# Reading a nanobody interface with a PUA domain-containing protein

The target is a PUA domain-containing protein from Actinomycetota, possibly one domain of a longer chain.

Target sequence: MPHNRNLSARKLWIAFAAQHSGSVVVDDGARTALIERNTSLLHAGIVEVHGDFVAGDTVEIKDMRDVVFARGMVSVDAVQASAAAGRHSSELPDGVVTELVHRDDLVILLNTK

Starting nanobody: EVQLQASGGGFVQPGGSLRLSCAASGATSGIVGLGWFRQAPGKEREFVSAIFTVGGISHYYADSVKGRFTISRDNSKNTVYLQMNSLRAEDTATYYCAWAKIVTTNLLKLYWGQGTQVTVSS

Here is the predicted structure of the unmutated complex.
């Protein structure tokens, strides 16, 4: 993985080269925030968690219509992600970060196919 | 709009070689990633190799092809190549090329070509 200050190279690697280990489905508000406002993906916006991943793995990010529109590296494993899904920051256990995927580890994909 | 044409697939015996080509037409300015993927029947599409041109030129290979495959580019022809040597039965797949353009800091547009079949069999 590119280990650098060049966010474009990091995002290219996430989009092209990283193996993915599962997926998450996000609500419409989270989708809008990711696409339009370049935000991190928060646990509060997650509807479903699929697959078996560990922190640092790449997952596909799907909308409510099950369409992949992004990829990102997760900060927690699938068990933790499932437990935190849909919960606002005030509802999370102490020490659990509010982002499932930091904005610097997330890339939105426009596919021509 | 970028349109991609992949070619060069065929039948080859184990240990043989093939060279795939992916020619691009249309608006190719701003392309920062060029790569090859493959998909065998009943399997998910997998990454094979890529050239990234952001922050310098970098070449990447899946572990399964390192040392056997070489990706290269001819800018004068808007073409990326995949030289495949020491081919194995496991390399049998439909090979797809893809080109990537940065739209914004977090948004990539991907362009995909039609696949070309590579079959490695005795």
């Amino acid at each position: 993985m590119p280990h650098n200050r060049n966010l474009s190279a990091r995002k290219l690697w996430i989009a092209f080269a990283a193996q993915h280990s599962g997926s998450v489905v996000v609500d419409d508000g989270a989708r809008t925030a990711l696409i339009e406002r370049n935000t991190s993906l928060l646990h509060a916006g997650i509807v479903e968690v699929h697959g078996d991943f560990v922190a640092g793995d790449t997952v596909e990010i799907k909308d409510m219509r099950d369409v992949v529109f992004a990829r990102g590296m997760v900060s927690v494993d699938a068990v933790q992600a499932s437990a935190a899904a849909g919960r606002h920051s005030s509802e999370l256990p102490d020490g659990v970060v509010t982002e499932l995927v930091h904005r610097d580890d997330l890339v939105i994909l426009l596919n021509t196919k | 709009e970028v349109q991609l044409q992949a070619s060069g697939g065929g039948f080859v015996q184990p240990g043989g070689s093939l060279r795939l080509s992916c020619a691009a037409s249309g608006a190719t300015s701003g392309i920062v990633g060029l790569g090859w993927f493959r998909q065998a029947p009943g399997k998910e599409r997998e990454f094979v190799s890529a050239i990234f041109t952001v922050g310098g030129i970098s070449h990447y290979y899946a572990d399964s092809v390192k040392g056997r495959f070489t990706i290269s580019r001819d800018n004068s022809k808007n073409t990326v190549y995949l030289q495949m040597n020491s081919l194995r039965a496991e390399d049998t797949a439909t090979y797809y090329c893809a080109w990537a353009k940065i739209v914004t800091t977090n948004l990539l547009k991907l362009y995909w070509g039609q696949g070309t079949q590579v079959t490695v069999s005795s």

The site has a helical face, carrying target L12, W13 and F16, and a strand that includes target V107 to T112. The binder covers the helix mainly with CDR2 and framework side chains, while its CDR3 loop pairs with the strand through backbone hydrogen bonds.

All structures and binding effects here are computed, and none has been tested experimentally. Both chains are numbered sequentially, without an antibody numbering scheme. Each mutant is compared with the parent sequence, meaning the best design up to that point.

## F52I, L107P and L108F

When F52I, L107P and L108F are modeled together, the complex is greatly destabilized. No reliable binding arrangement emerges. In the parent sequence, binder F52 in CDR2 covers target L12, W13 and F16, while binder L107 and L108 lie along the strand. Proline may distort that pairing, but the three effects cannot be separated.

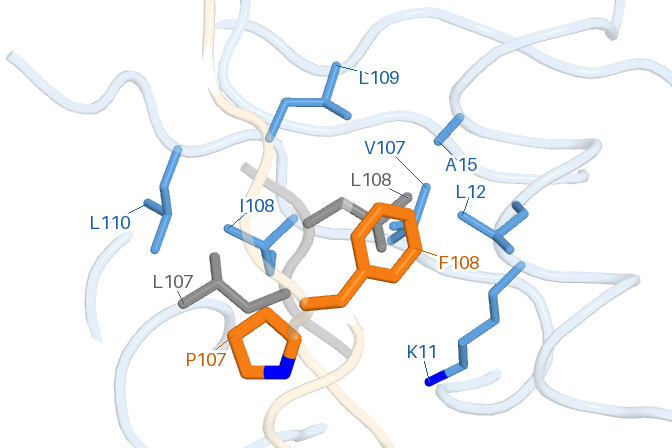
Binder L107P and L108F near target L12, V107, I108 and L110, with old side chains gray, new ones orange and target residues blue. Each close-up shows one of several predicted models, with close polar atoms joined by dashes; a bond that most other predictions lack is treated as absent in the text.

## L110H

The L110H substitution in CDR3 reduces predicted affinity. Histidine still touches target F16 and adds A15, but the backbone hydrogen bonds to target T112 disappear, as does the bond from binder E44 to target H20. A polar ring probably suits this hydrophobic spot less well than leucine.

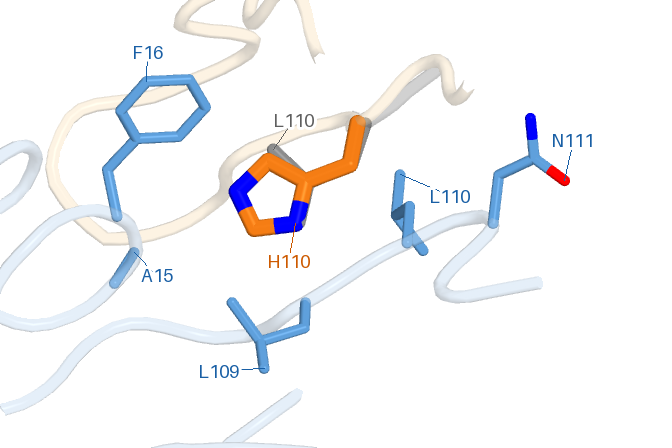
Binder L110H near target A15 and F16.

## G33D and Y111I

For G33D with Y111I, predicted binding deteriorates. The CDR1 aspartate presses on target L12, which glycine only grazed, and binder V32 loses that contact. In CDR3, isoleucine gives up the tyrosine's packing on target T112. A charge against leucine is plausibly costly, though either change could be responsible.

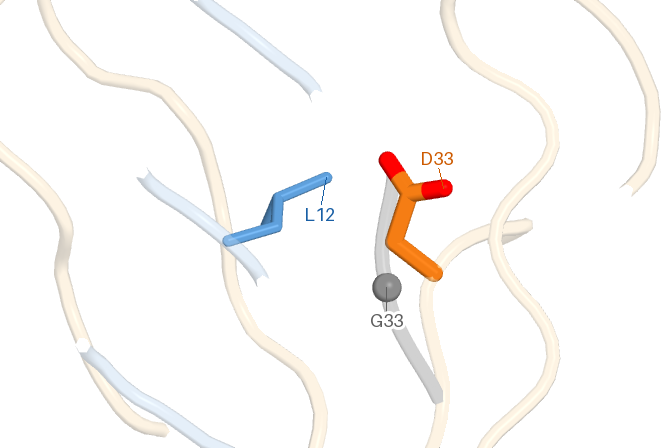
Binder G33D beside target L12.

## I102N

With I102N, predicted affinity is roughly maintained. This CDR3 isoleucine only brushes target S8, whereas asparagine rests against the loop residues N6 and L7. The added contact brings no evident benefit, and the parent sequence stays.

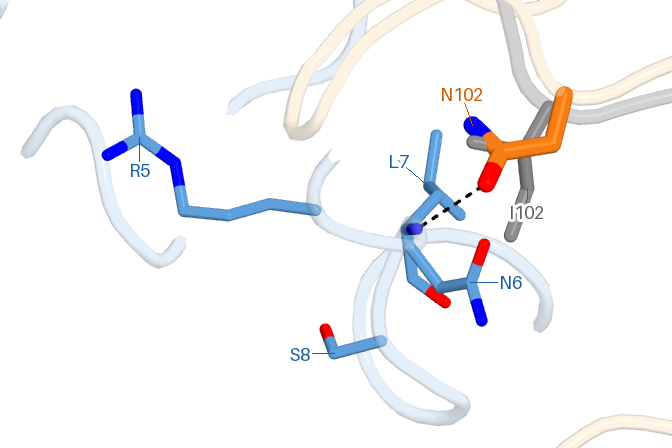
Binder I102N near target N6, L7 and S8.

## L107M

When L107M is modeled, the complex is stabilized. Methionine packs on target I108 and L110, just as leucine does, so its partners alone do not explain the gain. Its flexible, unbranched chain may fit that hydrophobic surface more comfortably. L107M is carried forward.

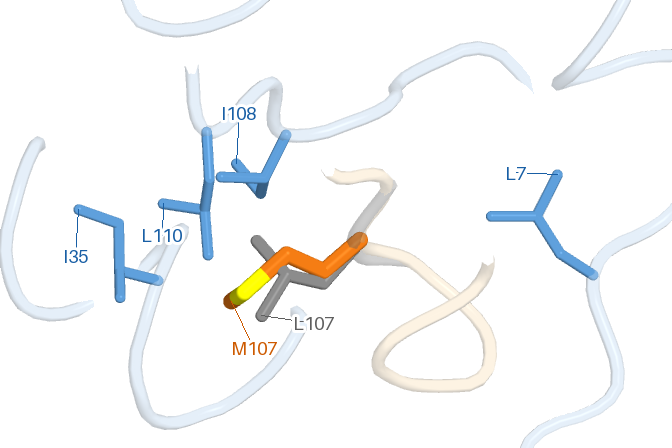
Binder L107M beside target I108 and L110.

## I102A, V103L and K109L

The CDR3 combination I102A, V103L and K109L enhances predicted affinity. Binder A102 settles against target L7, while L103 makes only glancing contact. Binder L109 keeps the lysine's contact with target L110 and trades T112 for N111, and binder W112 gains a hydrogen bond to the target N111 backbone.

Leucine may be a better neighbor than lysine for target L110, but no single change can be credited. All three enter the parent sequence.

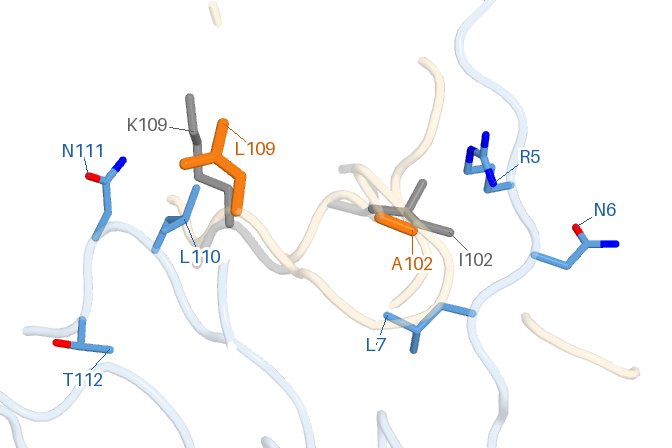
Binder I102A and K109L near target L7, L110 and N111.

## F52N, V54A and L110F

For F52N, V54A and L110F together, predicted binding deteriorates. Binder N52 hydrogen-bonds to the backbone of target A9 but leaves W13 and F16, and A54 largely lets go of target L12. Binder F110 keeps contact with target F16. Reduced hydrophobic coverage by CDR2 is a likely cause.

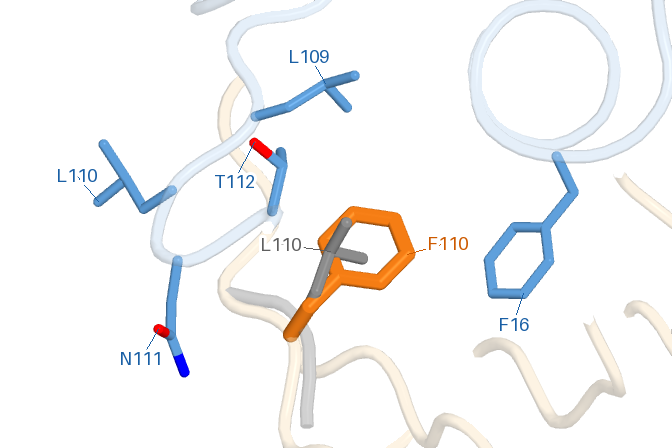
Binder L110F near target F16 and L109.

## L34K, L108Y and L109P

With L34K, L108Y and L109P, predicted affinity is much worse. The binder shifts on the target, and its position 108 loses backbone pairing with target L110. Binder P109 barely reaches the strand, while K34, like the leucine before it, only grazes target F16. A bulky tyrosine beside a proline, which has no backbone NH, plausibly disrupts the paired segment.

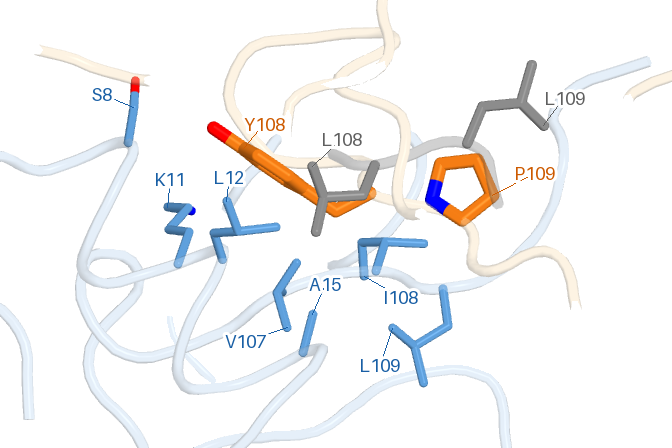
Binder L108Y and L109P near target K11, L12, V107 and I108.

## L103V and L110F

When L103V and L110F are modeled together, the complex is stabilized. Position 103 returns to valine and has no steady target contact. Binder F110 trades packing on target T112 for A15, keeping both F16 and the backbone pairing with target L110. Binder A50 also meets target F16.

A nonpolar ring may suit this spot better than histidine, which suggests that the earlier mutant containing L110F suffered from its CDR2 changes. L110F is not tested alone, however, and both changes are carried forward.

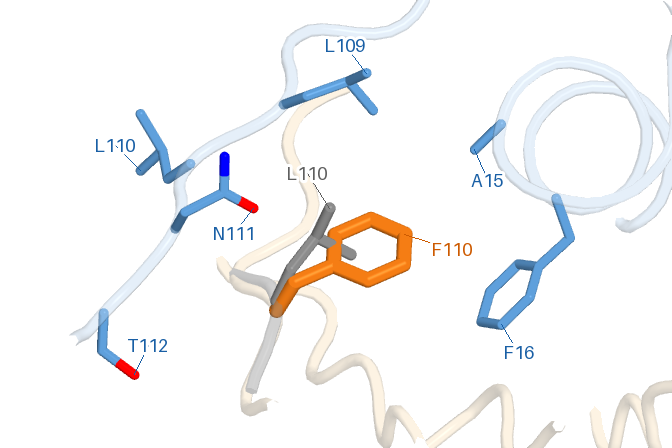
Binder L110F beside target A15 and F16.

## M107Y

The M107Y substitution sharply reduces predicted affinity. Tyrosine retains methionine's contacts with target I35, I108 and L110, and even adds a hydrogen bond to the I35 backbone. These contacts do not account for the loss. Perhaps a rigid ring strains a space that accepts leucine and methionine.

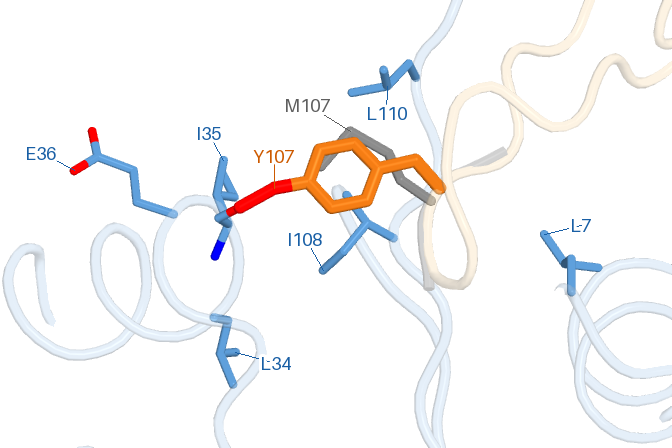
Binder M107Y near target I35, I108 and L110.

## L34Q

For L34Q, predicted binding holds about steady. Leucine and glutamine both barely reach target F16, so this CDR1 side chain appears to contribute little directly. The parent sequence keeps leucine.

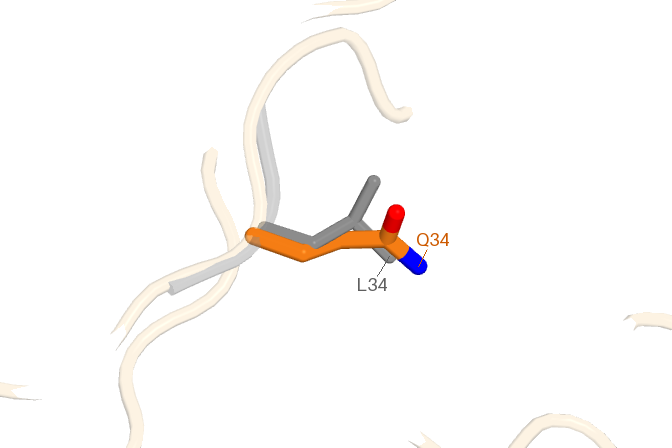
Binder L34Q, with no target residue close enough to be drawn.

## L34V and G35L

With L34V and G35L, predicted affinity is much worse. Binder V34 has no steady target contact, while L35 packs on target F16, which glycine only brushed. Meanwhile, binder A50 loses target F16, F52 loses target W13, and E44 loses its bond to target H20. The added bulk may push the helix out of its seat.

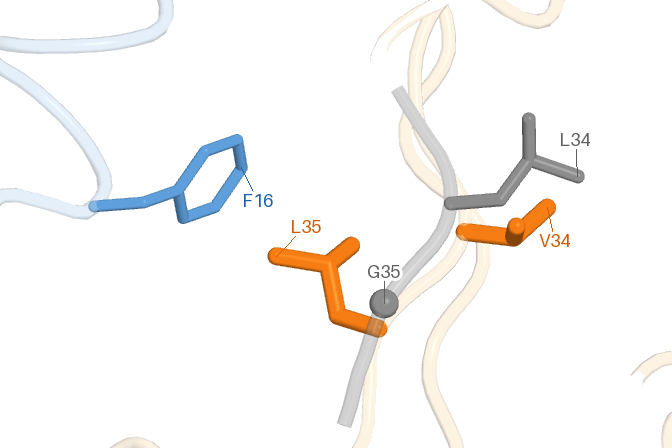
Binder L34V and G35L near target F16.

## G35L and Y111L

When G35L is modeled with Y111L, the complex is greatly destabilized. Binder position 111 has no steady target contact before or after. Binder L35 again meets target F16, and the same contacts from binder A50, F52 and E44 vanish. This repeated pattern implicates G35L and suggests that glycine leaves room for the target's ring.

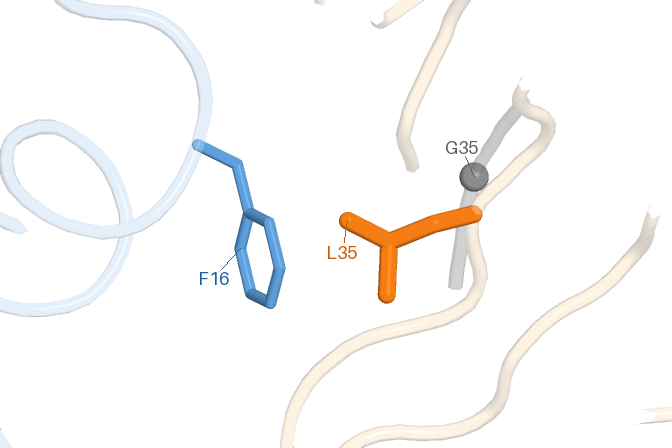
Binder G35L beside target F16.

## V103D and L109R

The V103D and L109R pair reduces predicted affinity. Binder D103 now touches target L110, while R109 keeps that contact but loses target N111. Both changes put charge beside a hydrophobic side chain, which may be unfavorable, although their individual costs are unknown.

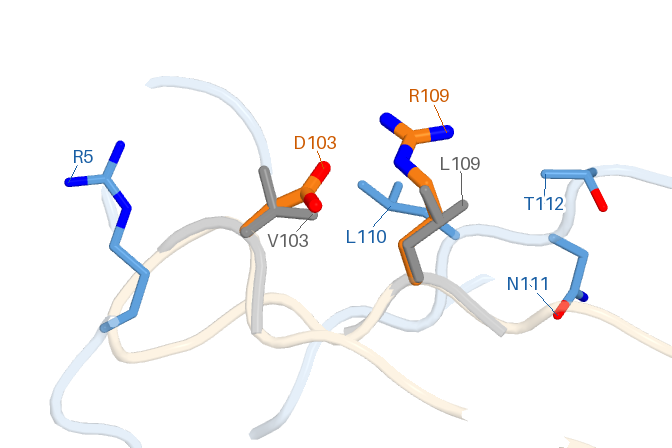
Binder V103D and L109R near target L110 and N111.

## N106D and L109F

For N106D with L109F, predicted binding holds about steady. Binder D106 preserves the hydrogen bonds to target N38 and the I108 backbone, and adds a salt bridge to target K11. Binder F109 keeps leucine's partners. The cost of stripping water from the charges may offset the bridge, or the two changes may cancel. Neither is kept.

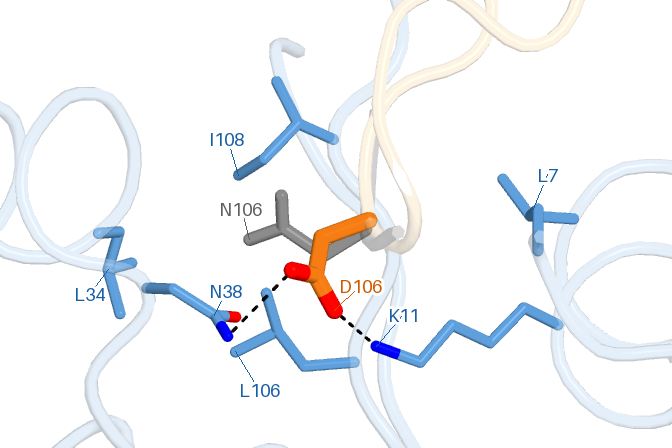
Binder N106D near target K11, N38 and I108.

## F52G

With F52G, predicted affinity is worse. Removing the ring gives up packing on target W13 and F16 and leaves only a trace of contact with L12. Binder V32 and V54 also lose target L12, suggesting that F52 supports the surrounding hydrophobic cluster.

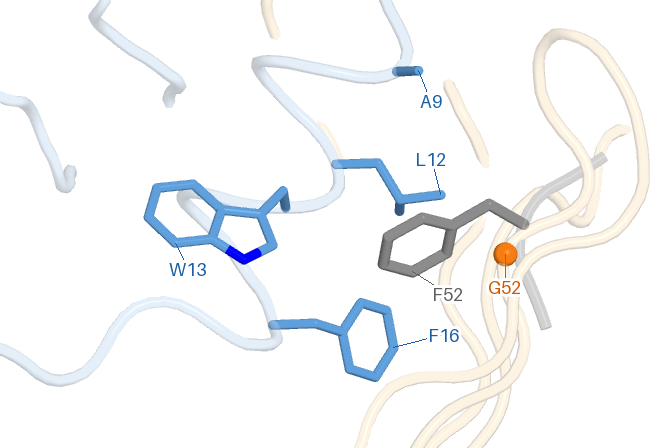
Binder F52G near target L12, W13 and F16.

## L108R

When L108R is modeled, the complex is greatly destabilized. No dependable binding arrangement is found. The original leucine sits among target L7, L12 and V107 while its backbone pairs with target I108 and L110. A long, charged side chain probably cannot be accommodated there.

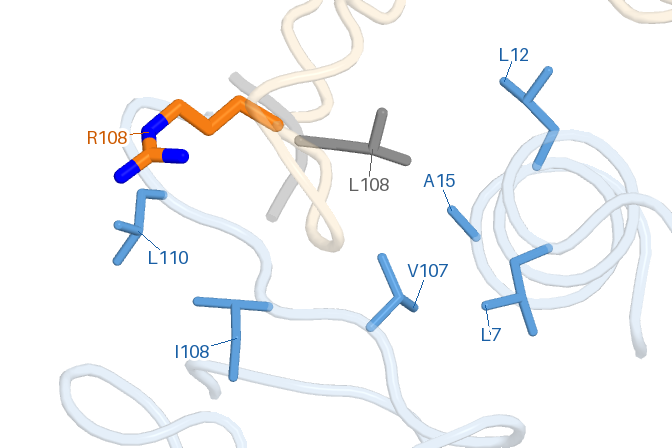
Binder L108R near target L7, L12 and V107.

## The resulting design

The best design comes from the L103V and L110F mutant and differs from the start by I102A, L107M, K109L and L110F. It is predicted to bind far better than the starting nanobody, with a confidently modeled interface.

Final sequence: EVQLQASGGGFVQPGGSLRLSCAASGATSGIVGLGWFRQAPGKEREFVSAIFTVGGISHYYADSVKGRFTISRDNSKNTVYLQMNSLRAEDTATYYCAWAKAVTTNMLLFYWGQGTQVTVSS

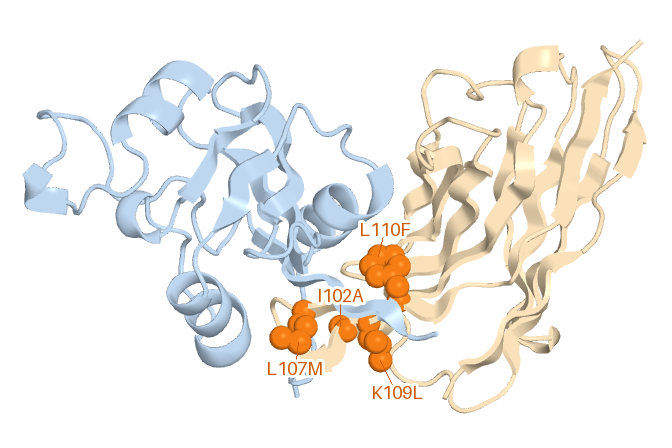
The whole final complex, with the target pale blue, the binder pale orange and side chains that differ from the start as orange spheres.

## What this target wants from a binder

Along the target strand, the predictions favor preserved backbone pairing from binder positions 106, 108 and 110, supported by hydrophobic side chains of suitable shape. Leucine is favored at 108, where every mutant with an aromatic or charged replacement fares far worse. Position 107 prefers methionine to leucine and tolerates tyrosine poorly. Leucine at 109, phenylalanine at 110 and alanine at 102 are supported only in combinations. At 106, asparagine or aspartate can hydrogen-bond to target N38.

On the helix, the predictions favor a large hydrophobic residue, binder F52, across target L12, W13 and F16. Binder F37, F47, A50, A100 and F110 complete the surroundings of target F16, and glycine at binder 35 appears to leave it room.

The models argue against bulk at binder 35, proline in the paired CDR3 segment, histidine at binder 110 and, more tentatively, charge against target L12 or L110. An extra hydrogen bond or salt bridge does not by itself ensure better predicted binding.